Mutating a minibinder against a transposase

An arginine projecting from a helix of the target, a transposase, marked the centre of the site, where backbone hydrogen bonds from an 87-residue minibinder converged. Small and nonpolar target residues lay to one side, followed by an arginine-rich tail. All structures and binding effects were computed rather than measured, and may be mistaken.

Target sequence: MPTATQDGLPGLHLPHRAGPTITDQFRAFDAGHPWVYRALEQLVAERLAAGAKRVGMKALFEALRWRHPHGVKGLNNNYTALYARRLIAEHSQWACAIETRRRRSP

Starting binder: QSLAISEARFTAAFSRFKERNPALFEAWEESEPFIEDEIDDEAMPDEGLRALNLITRAGGAESDDERNRLKRRALEIIERLLAAQAQ

Predicted starting complex, target first:
Amino acid sequence: MPTATQDGLPGLHLPHRAGPTITDQFRAFDAGHPWVYRALEQLVAERLAAGAKRVGMKALFEALRWRHPHGVKGLNNNYTALYARRLIAEHSQWACAIETRRRRSP
Amino acid sequence: QSLAISEARFTAAFSRFKERNPALFEAWEESEPFIEDEIDDEAMPDEGLRALNLITRAGGAESDDERNRLKRRALEIIERLLAAQAQ
Repeated sequence: MPTATQDGLPGLHLPHRAGPTITDQFRAFDAGHPWVYRALEQLVAERLAAGAKRVGMKALFEALRWRHPHGVKGLNNNYTALYARRLIAEHSQWACAIETRRRRSP
Repeated sequence: QSLAISEARFTAAFSRFKERNPALFEAWEESEPFIEDEIDDEAMPDEGLRALNLITRAGGAESDDERNRLKRRALEIIERLLAAQAQ
């Protein structure tokens, strides 16, 4: 619901007026799918317990889509960074383990 | 020359930083993480938030060298702020 009101200050224009950001879209998606974050937590913990050194967020998103093809409609790959930072903010021991992009070996 | 940093050192510093700065981490989670065309890290008003955003950028880096560079910059800031937070 785009009902942001700018009605209090005549002649004052905020420096940035854009439509919903990725963060706004993410908040809406997360509010409608609170189970997704919990599933990501479980998947990260399982892969690290199985010996993985790194866990890729895009691989986790694909795993969720395979498990719940009708339940994750609207899961946008742009949310990988937002979920990743929430995971490491809540699980600081994972700070070096979570990646949002597959990288080339040197 | 490898630019790798010790993951144990990074994780320990990050954990201490979170412990001492919980409000900063809440602000980080609410901030916009995609800083396309980031031009000047010094334009950010909060050094702690800048360090955490460097970690976000490192997670999406295209190479190990770039990821390590971004993590090293973040670690340098975090360790300096932790030292300054002696009280």

Each round mutated the running best, initially the starting binder, and was compared with it.

For Phe14Asn/Arg67Gln in round 1, predicted binding was far lower. Phe14, in the binder's first helix, had packed against target Ile88, Ser92 and Ala95, while Arg67, in its fourth, lay near the like charges of target Arg54 and Arg103. The variant had no reliable pose. Polar asparagine may have suited that largely nonpolar patch poorly, but the two mutations could not be separated.

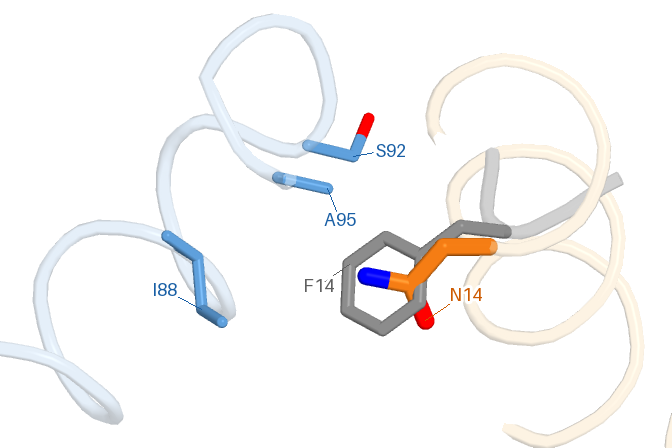
Phe14Asn overlaid on the earlier pose near target Ile88, Ser92 and Ala95, with the old side chain gray, the new one orange and target residues blue. Throughout, dashed lines are the polar contacts of just the one model drawn; only those that persist from model to model count as bonds in the text.

Following Phe14Tyr in round 2, the binder was predicted to bind far more weakly. Tyrosine adds only a hydroxyl, yet no dependable pose remained. The patch around target Ile88 and Ala95 probably lacked room or a partner for that polar group.

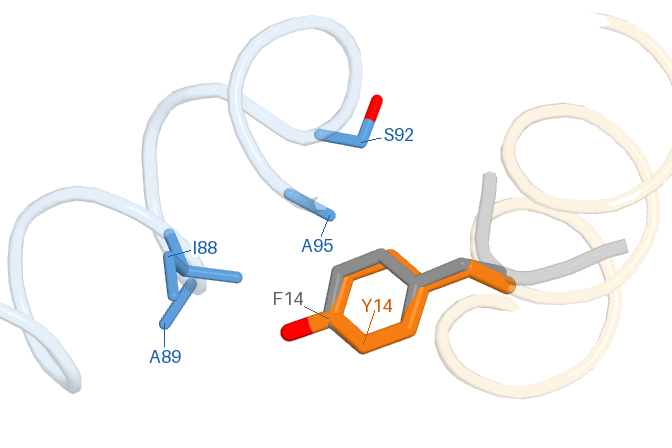
Phe14Tyr beside target Ile88, Ala89, Ser92 and Ala95.

Ser15Gly/Glu62Pro, in round 3, was likely a large setback. Binder Ser15 had hydrogen-bonded to target Ser92, and loop residue Glu62 had rested against target Arg101. Glycine loosens a helix and proline constrains a loop, so either could have left the complex unresolved.

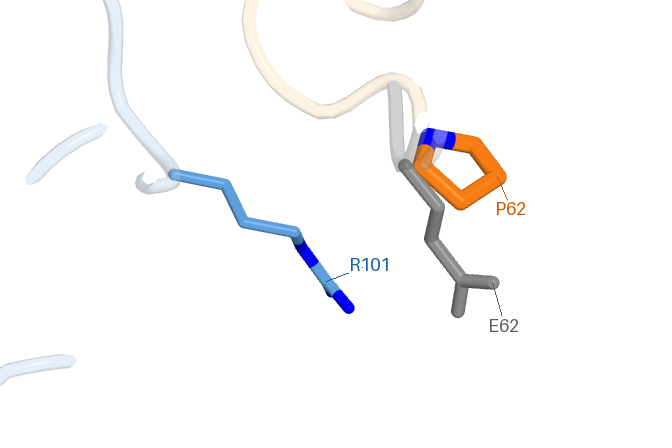
Glu62Pro overlaid on the earlier pose near target Arg101.

The computed outcome of Gly60Ser in round 4 was a loss of binding. Gly60, ending the binder's third helix, had used its backbone to hydrogen-bond with target Thr100 and Arg101. The variant could not be placed with confidence, suggesting that this close approach left little room for a side chain.

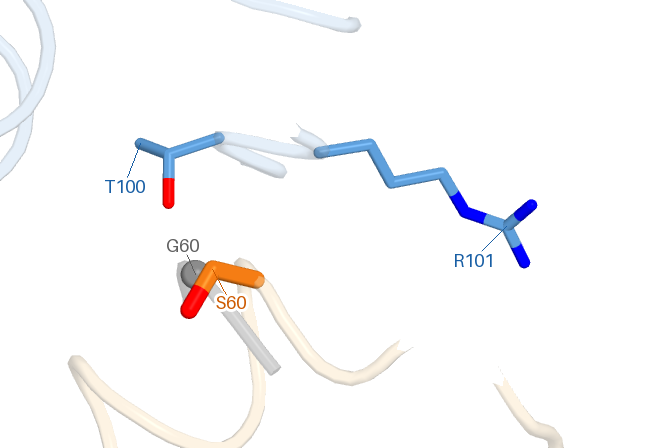
Gly60Ser beside target Thr100 and Arg101.

In round 5, Phe10Met appeared to hurt predicted binding severely. The ring of Phe10, in the first helix, had covered target Ala95 and Cys96. Methionine is also nonpolar but gave no settled pose, perhaps because a flexible chain covers such small residues less well than a flat ring.

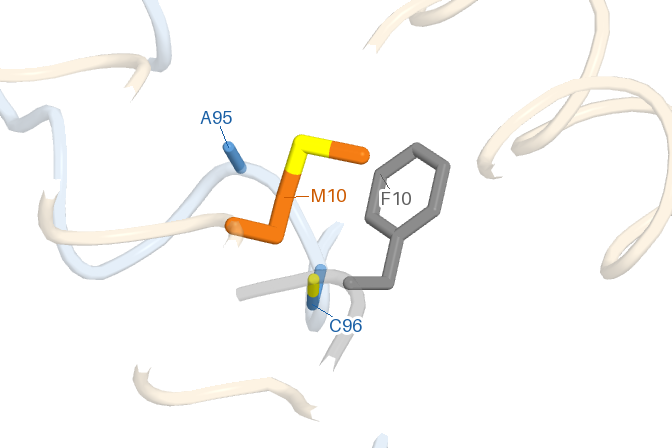
Phe10Met beside target Ala95 and Cys96.

With Ser31Pro in round 6, predicted affinity declined from the running best. The backbone of Ser31, in the loop after the second helix, had hydrogen-bonded to target Arg85. Proline may have bent the loop away from that geometry, although the pose was too uncertain to tell.

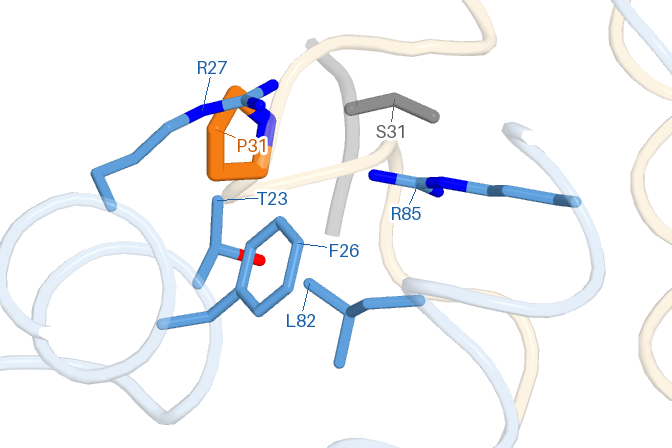
Ser31Pro overlaid on the earlier pose near target Thr23, Leu82 and Arg85.

For Phe14Leu/Glu32Tyr in round 7, modelled binding was much lower. Leucine shrank the side chain facing target Ile88, Ser92 and Ala95, while tyrosine replaced a loop carboxylate that had hydrogen-bonded to target Thr21 and Thr23. No trustworthy pose emerged, and this round alone could not assign the loss to either mutation.

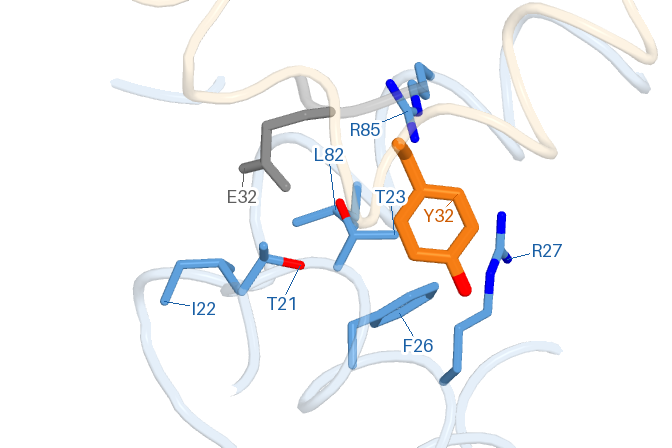
Glu32Tyr overlaid on the earlier pose near target Thr21, Ile22 and Thr23.

Following Lys18Tyr/Asp64Val in round 8, binding was expected to be far weaker. Lys18, in the first helix, had lain against target Ala89 and hydrogen-bonded to its backbone, and Asp64, in the fourth, had formed a salt bridge with target Arg103. Both charges were removed together, and the placement became unreliable.

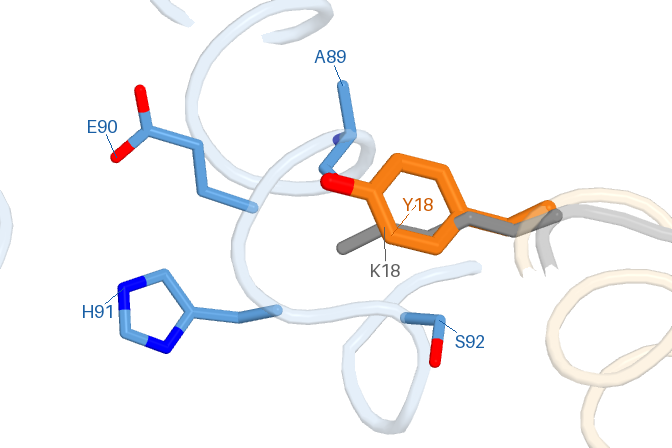
Lys18Tyr overlaid on the earlier pose near target Ala89, Glu90 and Ser92.

Pro33Gln, in round 9, was probably a setback. This binder loop proline had nestled against target Leu82 and Arg85. Glutamine produced no firm pose, plausibly because it lacks both the compact nonpolar ring and its stiffening effect.

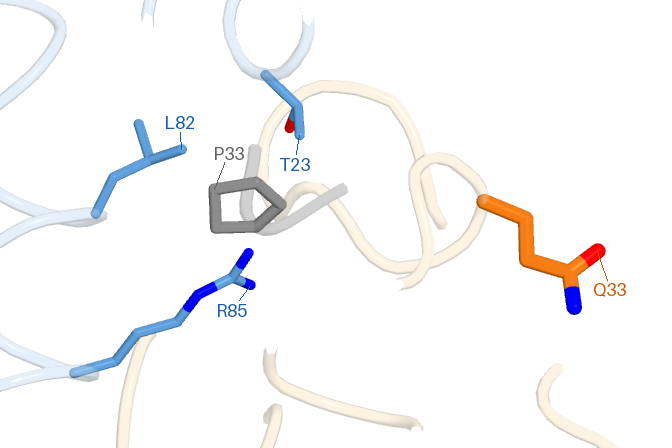
Pro33Gln overlaid on the earlier pose near target Leu82 and Arg85.

The predicted outcome of Ala61Gln/Asp64Trp in round 10 was a large loss. Loop residue Ala61 had only grazed target Arg101 and Arg103, and tryptophan could not reproduce the salt bridge from Asp64 to the latter. The pose was again undetermined. An acid at position 64 may suit this basic tail, though it was never mutated alone.

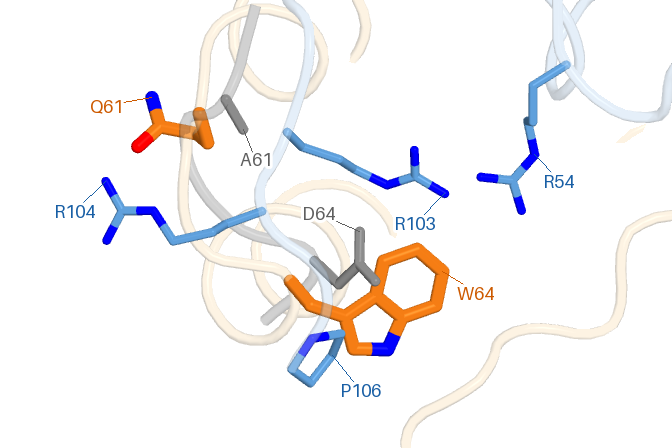
Ala61Gln/Asp64Trp overlaid on the earlier pose near target Arg54, Arg103 and Arg104.

In round 11, Glu7Val/Gly60Lys seemed to hurt modelled binding. Glu7, in the first helix, had leaned on target Cys96, and lysine put bulk and positive charge where the Gly60 backbone had met target Thr100 and Arg101. The lack of a credible pose echoed round 4, but the valine could also have contributed.

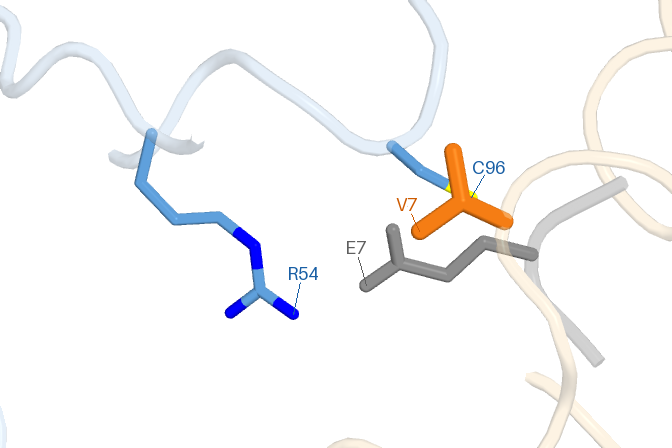
Glu7Val overlaid on the earlier pose near target Arg54 and Cys96.

With Lys71Phe in round 12, predicted affinity improved greatly over the running best. Lys71, in the fourth helix, had scarcely reached target Ala95 and Cys96, whereas phenylalanine packed against Cys96. A nonpolar ring presumably covered this patch better than a charged chain. Elsewhere, binder Glu36 gained a salt bridge with target Arg101, and binder Trp28 lost its contact with target Ile88. The mutation was carried forward.

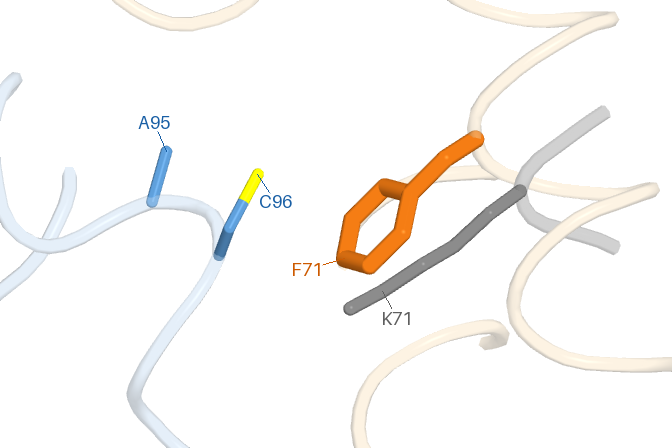
Lys71Phe beside target Ala95 and Cys96.

For Glu30Asp in round 13, predicted binding was about steady. Glu30, in the second helix, had only brushed target Thr23 and Arg27, and the shorter aspartate formed a salt bridge with Arg27. However, binder Glu36 and Glu62 both lost contact with target Arg101, possibly offsetting the gain. Glu30 was retained.

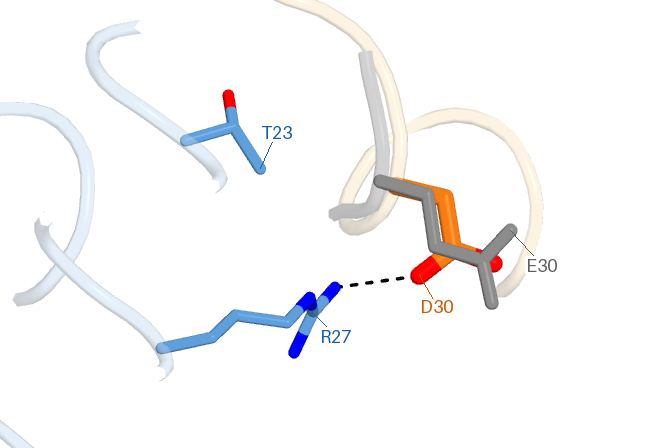
Glu30Asp beside target Thr23 and Arg27.

Following Phe71Tyr in round 14, the binder was predicted to bind more weakly. The ring still met target Cys96, but binder Glu7, Ser15 and Glu36 lost their respective contacts with target Cys96, Ser92 and Arg101. Accommodating a hydroxyl at this nonpolar patch may have shifted the binder. Phe71 stayed.

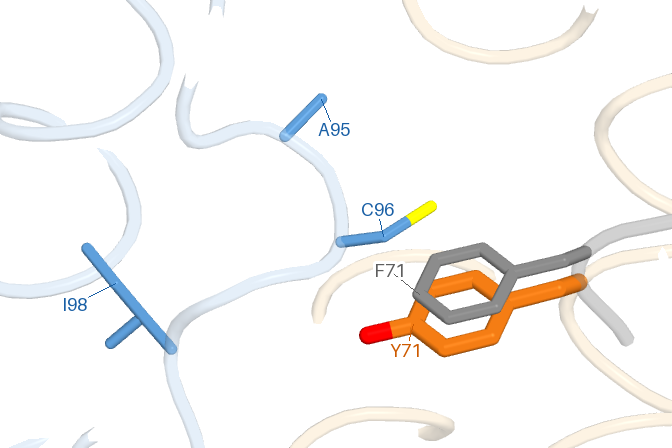
Phe71Tyr beside target Ala95, Cys96 and Ile98.

Thr56Ser, in round 15, was likely an improvement. Thr56, in the third helix, had lightly touched target Ala81, Arg85 and Thr100, while serine skimmed only Arg85. Binder Glu36, Gly60 and Glu62 all lost interactions with target Arg101. The contacts did not explain the gain, but this variant became the running best.

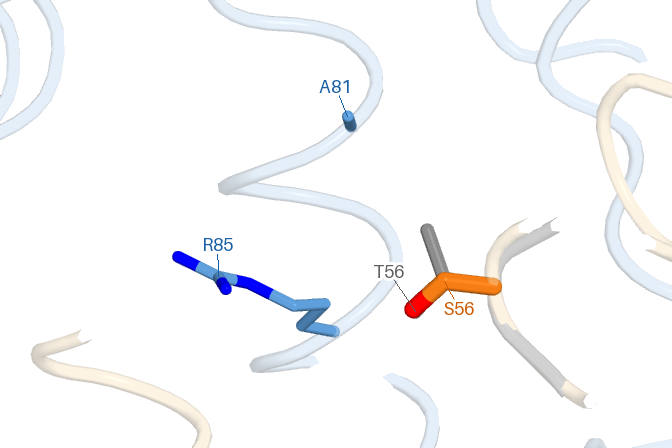
Thr56Ser beside target Ala81 and Arg85.

The computed outcome of Phe14Leu/Gly59Ala in round 16 was a gain in binding. Leu14 kept the contact with target Ser92 but gave up Ile88 and Ala95, and binder Trp28 and Ile55 now packed against target Ile88. Ala59, in the third helix, kept the backbone-to-backbone hydrogen bond with target Thr100, though another bond to that residue disappeared. The smaller leucine may have let its neighbours close in, and alanine may have steadied the helix, but neither was tested alone. Both were kept. Leucine was thus tolerated here, which pointed to Glu32Tyr or the earlier background as the difficulty in round 7.

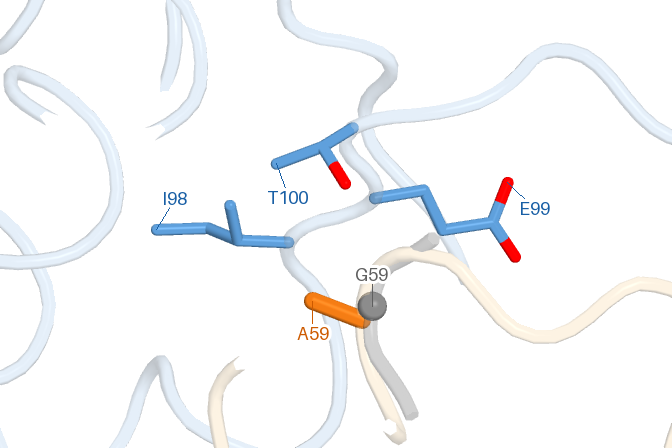
Gly59Ala beside target Ile98, Glu99 and Thr100.

In round 17, Ile5Val seemed not to matter for predicted binding. Neither side chain, near the binder's amino terminus, made lasting contact with the target. Binder Glu32 lost its packing against target Ile22 without evident cost, and Ile5 was retained.

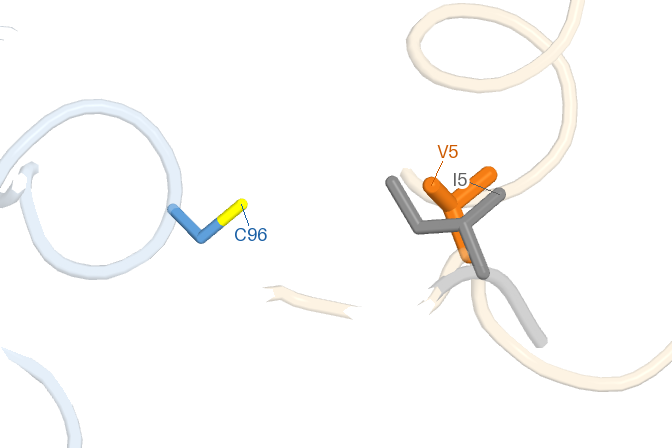
Ile5Val shown with target Cys96.

The best design overall carried Phe14Leu/Thr56Ser/Gly59Ala/Lys71Phe and was predicted to bind far better than the starting binder, with a confidently modelled interface.

Final binder: QSLAISEARFTAALSRFKERNPALFEAWEESEPFIEDEIDDEAMPDEGLRALNLISRAAGAESDDERNRLFRRALEIIERLLAAQAQ

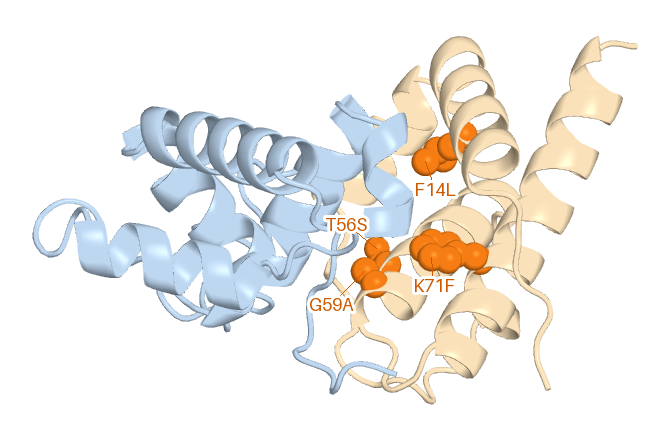
The final complex, with the target pale blue, the binder pale orange and side chains differing from the start as orange spheres.

The predictions favored nonpolar cover for target Ala95 and Cys96, with phenylalanine at binder positions 10 and 71. They also favored a nonpolar residue at position 14 against target Ser92, with binder Trp28 and Ile55 on target Ile88. Tyrosine at 14 or 71 and methionine at 10 were disfavored.

Around target Arg85, the favored binder offered backbone hydrogen bonds from Trp28 and Ser31, with Pro33 against target Leu82 and Glu32 bonded to target Thr21 and Thr23. Proline at 31 and glutamine at 33 fared poorly. Target Thr100 was met by the binder backbone, best served by alanine at 59 and glycine at 60, with serine preferred to threonine nearby at 56.

Less certainly, since they were mutated only in pairs, the predictions favored keeping binder Lys18 against target Ala89, and Glu62 and Asp64, which ended in salt bridges with target Arg101 and Arg54. A new peripheral salt bridge brought no net predicted gain, whereas the largest came from placing a ring on a poorly covered nonpolar patch.